# Fitting a minibinder to a pyridoxamine 5'-phosphate oxidase domain

One methionine on a helix of the target touched three side chains from two helices of the starting design, an 84-residue minibinder. It belonged to a pyridoxamine 5'-phosphate oxidase N-terminal domain-containing protein from Streptosporangiales. Nothing was measured experimentally: all structures and binding effects were computed predictions.

Target sequence: MASGKRDKIKMSPEEIAAFLDESFKVQVATIGKDGEPHLVTMFYALLEGRIAFTTYRSSQKVLNLRRDPTMTCLVEDGVQYSELRGVALYGTGRIVEDMDELMKVGVVVGSRMAGLPVPKVGEPVDPAFAEGVRQAMSKRVLVVMEPDRIVSWDHAKA

Starting binder: GLSPRSSAIIKKAAAKVAYKAEEGKTPEQAEKAIKKVLAKAFKKDGNDDSPEVLAAKKEVADRILDFWKKNVKGMRNDEEEDDD

Modelled complex:
């Protein structure tokens, strides 16, 4: 009975992709120095279908990932039990230092935070806005989620 | 409306201010920092107190603060430094 319900509420690959595309907040877990979980919430964009976010290169999460690339991500929404949806992604975080790749994600997340229309990755944005994003990225790296295993649930399917 | 130059300055500042709001401040502190960055953005080209420029500055600040208030409750910001 419980396992049958769990199978019924699992998202298809297409539903997972749509859910990740419509969401923008991710909880990111990395492994601290003594094995302690480090957990933060980040705003993200999808880079070629993968969760990606910019973050300070000196942040604890980046130090953790350089030591042990293991990373878990959770994207979820809903308040009432019947509305709960989520995708948990288990795998690794790849650190990317290429400014062009940072900018692909930075303009999307920056547009959202600025309350502007949110472009698709690779869609042109106003050059002045882009330059402001570039300046904000000067001390940042891009982290790309490389999933090995994905778990999902959508309680509206129950 | 805004001249092309003033519009460009405001757009560039909006991006920088949006990312600055992630720095772990209270809403009141973030508002002050946002206003300071916007005022500084116009200092390079002289003060511009036209109604259009002031309205544009206010609109940017309001949008960024509204996003922050709605979406960053409980978030850790990117100010977290490594522990030595």
């Amino acid at each position: 009975m419980a396992s049958g319900k769990r199978d019924k509420i699992k998202m298809s690959p297409e539903e997972i992709a749509a859910f990740l595309d419509e969401s923008f907040k991710v909880q990111v877990a990395t492994i601290g120095k003594d094995g302690e979980p480090h957990l933060v919430t980040m705003f993200y964009a999808l880079l070629e279908g993968r969760i990606a976010f910019t973050t300070y290169r000196s942040s604890q999460k980046v130090l953790n990932l350089r030591r042990d690339p293991t990373m878990t991500c959770l994207v979820e929404d809903g308040v009432q039990y019947s509305e709960l949806r989520g995708v948990a992604l288990y795998g690794t975080g790849r650190i990317v230092e290429d400014m062009d790749e940072l900018m692909k994600v930075g303009v999307v997340v920056g547009s959202r935070m600025a309350g502007l229309p949110v472009p698709k990755v690779g869609e042109p944005v106003d050059p002045a806005f882009a330059e402001g994003v570039r300046q904000a990225m000067s001390k940042r790296v891009l982290v790309v989620m490389e999933p090995d295993r994905i778990v999902s649930w959508d309680h509206a399917k129950a | 409306g805004l001249s092309p130059r003033s519009s460009a300055i405001i757009k560039k500042a909006a991006a920088k201010v949006a990312y600055k709001a992630e720095e772990g401040k209270t809403p009141e502190q973030a508002e002050k920092a946002i206003k300071k960055v916007l005022a500084k953005a116009f200092k390079k080209d002289g003060n511009d107190d036209s109604p259009e420029v002031l309205a544009a500055k206010k609109e940017v600040a309001d949008r960024i603060l509204d996003f922050w208030k709605k979406n960053v409750k409980g978030m850790r910001n990117d100010e977290e430094e490594d522990d030595d």

That methionine, the target's Met113, met the binder's first and third helices, while the binder's acidic tail reached toward the target's Lys61. Each candidate was made from, and compared with, the best design so far, called the reference.

## 1. K16V/E80D

Binder Lys16, in the first helix, touched target Gly132 and hydrogen-bonded to Gln135; the tail's Glu80 only grazed the target. The candidate ranked about level, leaving the reference unchanged. Val16 kept both neighbours without the hydrogen bond. Asp80 gained a salt bridge to target Lys61 as binder Asp78 lost one, plausibly an even exchange.

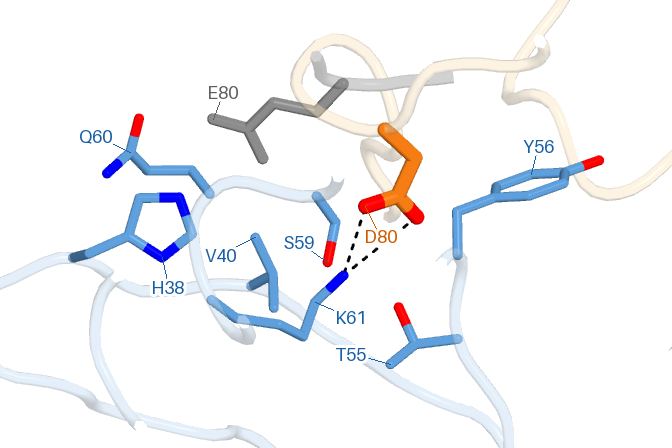
E80D near target Tyr56, Ser59 and Lys61, with the old side chain gray, the new orange and target residues blue. The close-ups each come from a single predicted structure, whose polar contacts are dashed; the text follows the consensus of the predictions, so the two can differ.

## 2. I64L/N71P

In the third helix, Ile64 rested on target Ala114, while Asn71 touched target Phe24 and Phe43 and made a backbone hydrogen bond to Lys25. The pair was expected to reduce affinity sharply and was dropped. Leu64 kept its contact, but Pro71 held none steadily. Proline lacks an amide hydrogen and disrupts helices, making it the likelier cause.

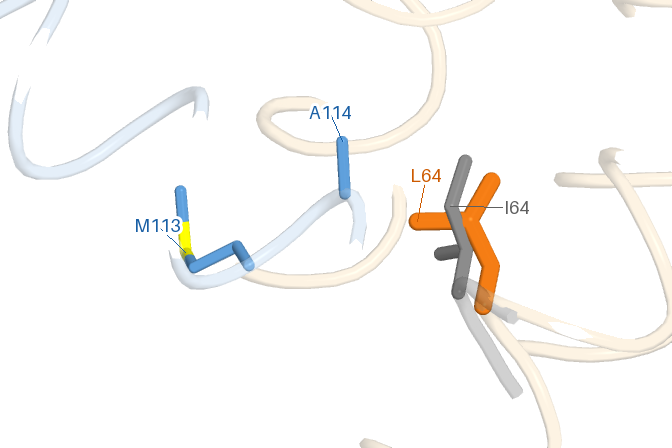
I64L beside target Met113 and Ala114.

## 3. I64V/R76D

Binder Ile64 lay against target Ala114, and the tail's Arg76 against target Val40. This candidate outperformed the reference in silico and replaced it. Val64 kept the same partner, while Asp76 met target Met42 and formed a salt bridge with Lys61. Reversing a charge near that lysine probably helped, although neither mutation was tested alone.

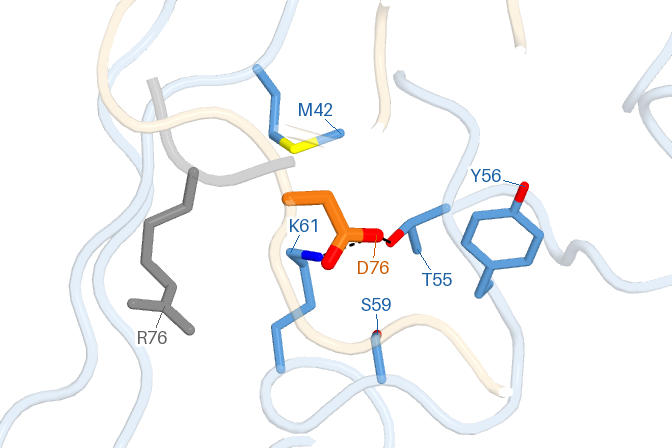
R76D near target Met42 and Lys61, with the old binder laid onto the new pose.

## 4. K11F/K16H

The first helix's Lys11 formed a salt bridge with target Asp126, and Lys16 contacted target Gly132 and Gln135. The result ranked far worse and was discarded. Phe11 touched target Leu116, Asp126 and Phe129 without the charge pairing; His16 retained only Gln135. A rigid ring may have fitted poorly at either position, but the contacts did not explain so large a loss.

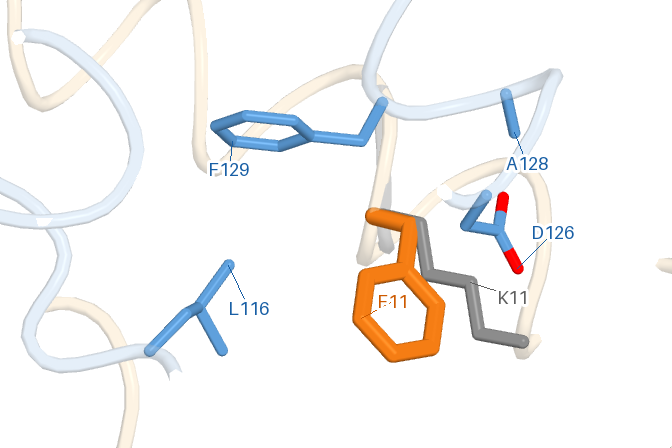
K11F among target Leu116, Asp126 and Phe129.

## 5. A18T/D78Q

Ala18, in the first helix, sat against target Met113 and Ala114; the tail's Asp78 skimmed target Tyr56, Ser59 and Lys61. Expected to be a much weaker binder, the candidate was set aside. Thr18 kept both partners, and Gln78 had no stable contact. A branched side chain may have crowded a close fit, or the lost negative charge may have mattered.

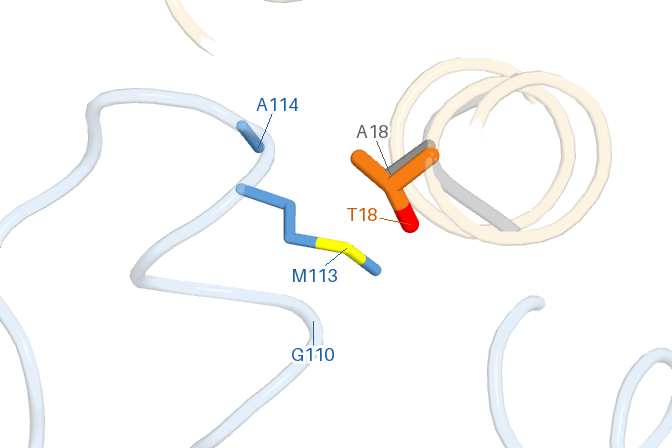
A18T against target Gly110, Met113 and Ala114.

## 6. K16G/A18R

Binder Lys16 reached target Gly132 and Gln135, and Ala18 faced target Met113 and Ala114. The candidate underperformed severely in silico and was rejected. No reliable bound arrangement emerged. Arginine was probably too large for alanine's place, and glycine may also have loosened the helix.

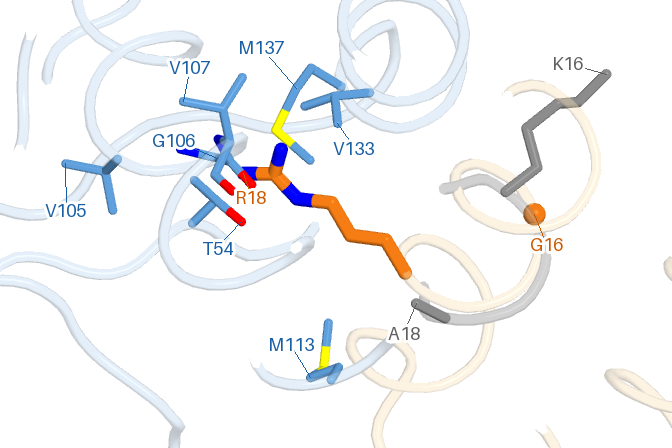
K16G/A18R laid onto the earlier pose, near target Gly106, Met113 and Val133.

## 7. M75Y/E81W

In the tail, Met75 lay along target Thr41, Met42 and Phe43, whereas Glu81 had no lasting partner. Predicted affinity hardly moved, so the reference stood. Tyr75 covered the same strand residues and Trp81 reached target Gln60, suggesting room for aromatic rings here but little reward.

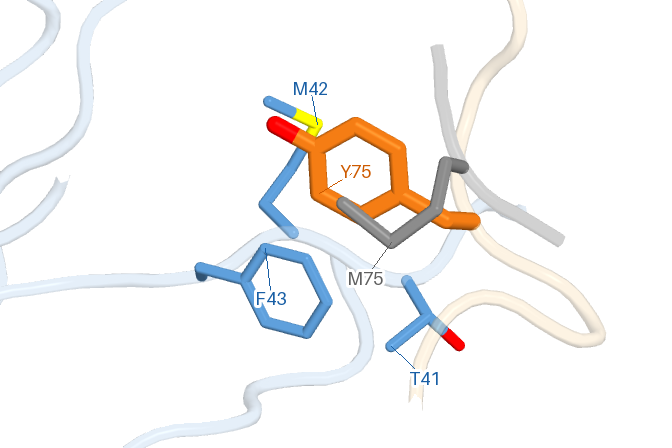
M75Y along target Thr41, Met42 and Phe43.

## 8. K12S/Y19L

In the first helix, Lys12 touched target Glu131. Tyr19 hydrogen-bonded to the backbone of target Gly106 and Gly110 and nestled among Met113, Ala136, Met137 and Arg140. The candidate ranked worse and was not kept. Ser12 made only glancing contact. Leu19 preserved some packing and gained a backbone hydrogen bond to target Arg140, but lost both glycine bonds, the probable cost of removing tyrosine's hydroxyl.

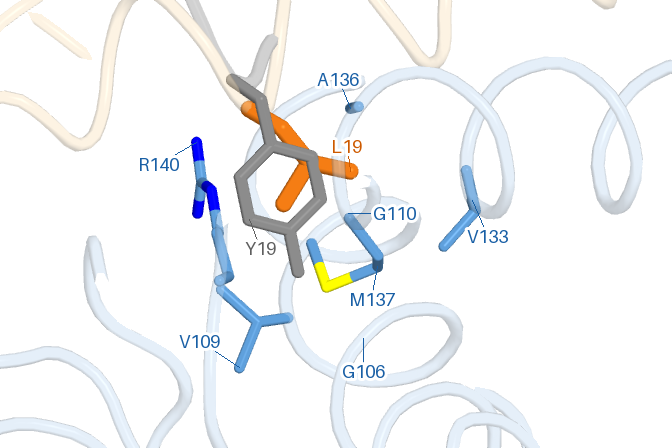
Y19L among target Gly106, Gly110, Met137 and Arg140.

## 9. N71F/G74Q

Binder Asn71 engaged target Phe24, Lys25 and Phe43; Gly74, in the following loop, brushed target Thr41. These mutations were expected to reduce affinity greatly and were abandoned. The binder could not be placed with confidence, leaving the cause uncertain. Crowding by the ring and loss of glycine's flexibility were both possible.

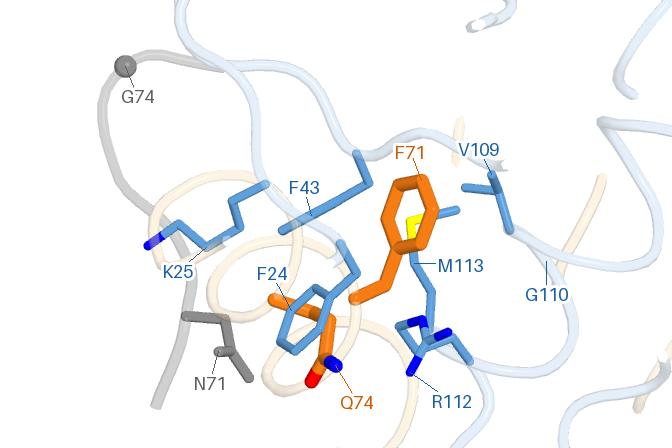
N71F/G74Q laid onto the earlier pose, near target Phe24, Lys25 and Phe43.

## 10. R63W/F67I

On the third helix, Arg63 touched target Gly115 and hydrogen-bonded to the Ala114 backbone, while Phe67 met target Phe24, Phe43, Arg112 and Met113. The candidate ranked far worse and went no further. Trp63 kept the hydrogen bond, but Ile67 reached only target Met113 and Ala114, and binder Asn71 lost its contacts. The missing ring had probably secured this helix against the target's two phenylalanines.

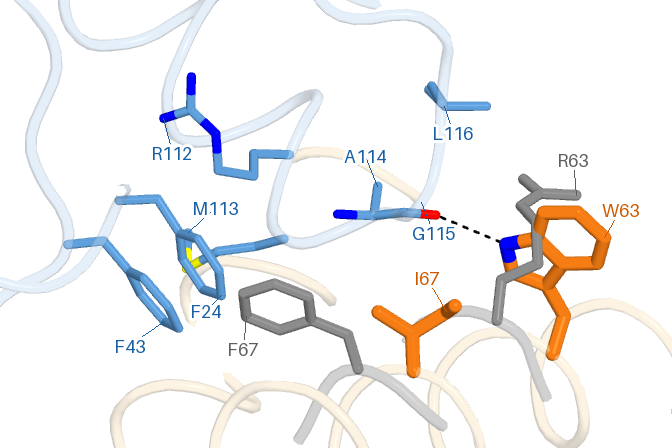
R63W/F67I near target Phe24, Phe43, Met113 and Ala114.

## 11. K11M/G24T

Binder Lys11 paired with target Asp126, while Gly24 occupied a loop with no persistent target contact. Together the mutations were expected to enhance affinity, and this became the reference. Met11 lost the salt bridge but touched both Asp126 and Phe129 of the target; binder Glu22 and Val72 gained contact with target Phe43. Flexible nonpolar packing may explain the gain, though Thr24, still without a partner, could have acted indirectly.

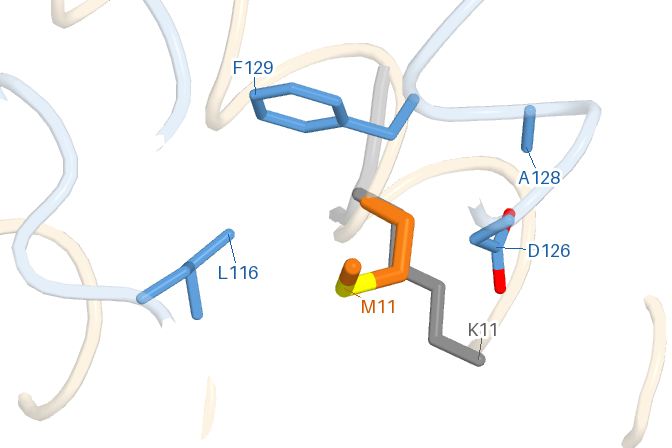
K11M beside target Asp126 and Phe129.

## 12. K12H/D78H

In the new reference, Lys12 touched target Ala128 and Glu131, and Asp78 contacted target His38, Val40, Gln60 and Lys61, the last through a salt bridge. The candidate performed comparably in silico and was not adopted. His12 added a hydrogen bond to target Gln135, while His78 disengaged. Either the effects cancelled or those tail contacts contributed little.

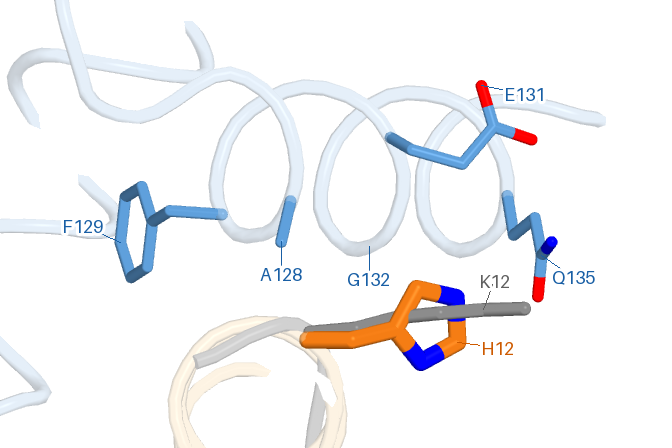
K12H near target Ala128, Glu131 and Gln135.

## 13. M11L/K16Q

Binder Met11 leaned on target Asp126 and Phe129, and Lys16 on target Gly132 and Gln135. The ranking was essentially unchanged, and the reference stayed. Both replacements reproduced the old contacts, including the hydrogen bond to Gln135. Leucine apparently served as well as methionine, and position 16 seemed not to need a charge.

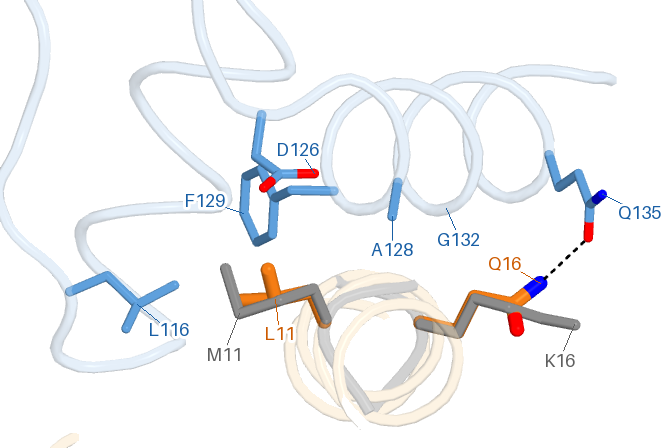
M11L/K16Q facing target Asp126, Phe129, Gly132 and Gln135.

## 14. M75E/E79Q

The tail's Met75 touched target Thr41 and Phe43; its Glu79 hydrogen-bonded to target Thr55 and Tyr56 and paired with Lys61. Expected to bind about equally well, the candidate did not displace the reference. Both new residues merely grazed the target, and binder Asp76 lost a backbone hydrogen bond to target Thr41. Individual tail contacts thus appeared expendable.

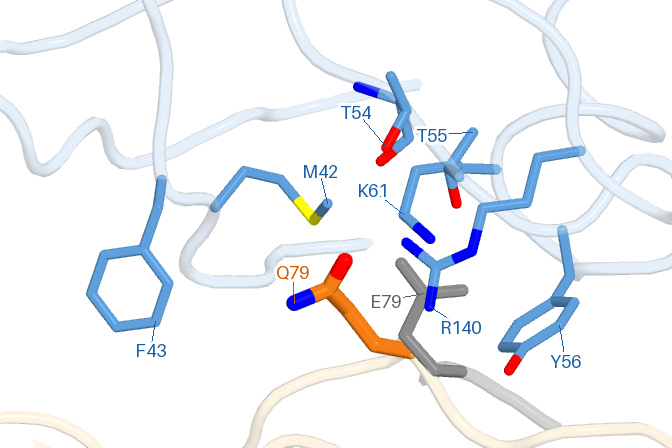
E79Q near target Thr55, Tyr56 and Lys61.

## 15. K12A/Y19I

Binder Lys12 met target Ala128 and Glu131, while Tyr19 bridged target Gly106 and Gly110 with hydrogen bonds. This pair underperformed heavily in silico and was dropped. Ala12 scarcely reached the target, and Ile19 retained only target Ala136 and Met137. Short, branched isoleucine probably could not fill tyrosine's space, and it had no hydroxyl to offer.

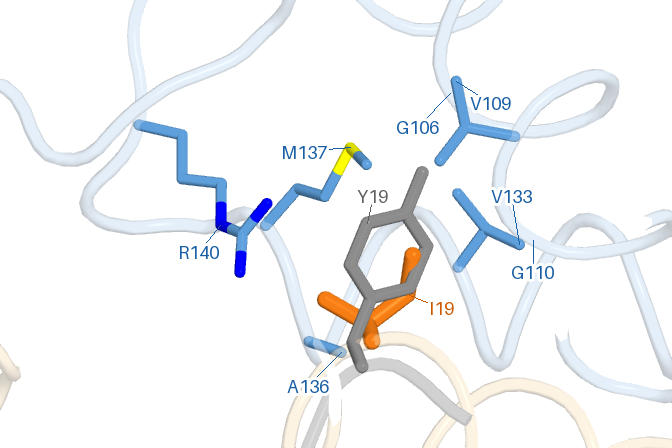
Y19I among target Gly106, Gly110, Ala136 and Met137.

## 16. Y19R/E79Q

Binder Tyr19 lay between two target helices, and Glu79 engaged target Thr55, Tyr56 and Lys61. The candidate was expected to be a far weaker binder and was rejected. It yielded no dependable model of the complex. Because E79Q had been tolerated in candidate 14, suspicion fell on Arg19, a positive charge in a largely nonpolar pocket beside target Arg140.

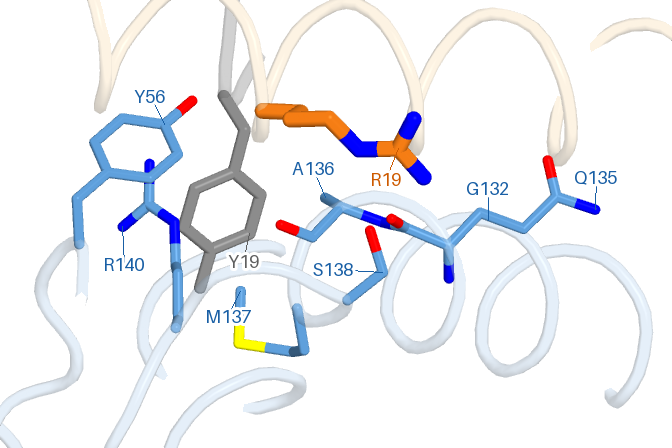
Y19R laid onto the earlier pose, near target Ala136, Met137 and Arg140.

## 17. K12A/E22G

In the first helix, Lys12 contacted target Ala128 and Glu131; Glu22 touched target Phe43 and Met113 and paired with Arg140. The candidate ranked alongside the reference, which was retained. Ala12 made faint contact and Gly22 none that lasted, but binder Glu23 took over the salt bridge, perhaps compensating. Tolerance of K12A here also implicated Y19I in candidate 15.

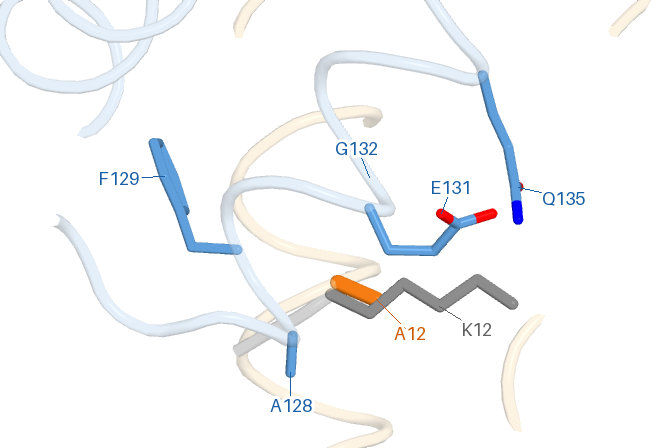
K12A near target Ala128, Glu131 and Gly132.

## What the predictions favored

Candidate 11 was the best design, carrying K11M/G24T/I64V/R76D. It ranked far better than the start, with a confidently predicted interface.

Final binder: GLSPRSSAIIMKAAAKVAYKAEETKTPEQAEKAIKKVLAKAFKKDGNDDSPEVLAAKKEVADRVLDFWKKNVKGMDNDEEEDDD

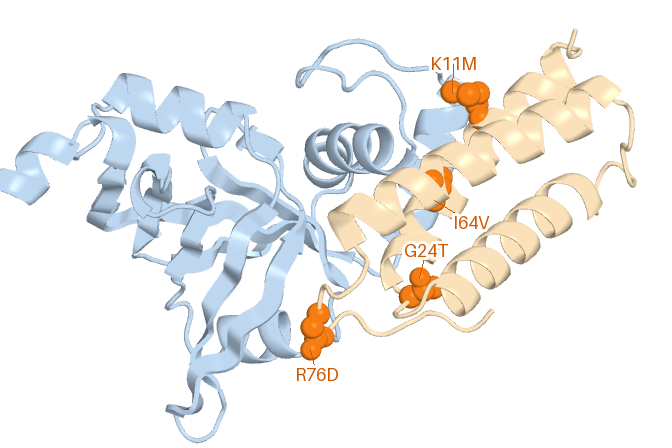
The final complex, with the target pale blue, the binder pale orange and the side chains of K11M/G24T/I64V/R76D as orange spheres.

Because mutations came in pairs, single-residue roles remained inferences. The predictions favored two aromatic anchors on the binder, both touching target Met113: Tyr19, hydrogen-bonded to the backbone of target Gly106 and Gly110, and Phe67, set against target Phe24 and Phe43. They also favored a small alanine at binder position 18, asparagine at 71, and methionine or leucine at 11, facing target Phe129.

An acidic tail near target Lys61 appeared useful, although the salt-bridging residue varied: in the final design, binder Asp78 and Glu79 filled that role and Asp76 no longer did. Binder positions 12, 16, 22 and 75 tolerated some change. The predictions disfavored candidates that replaced either aromatic anchor, enlarged Ala18, put proline or phenylalanine at 71, or combined phenylalanine at 11 with histidine at 16.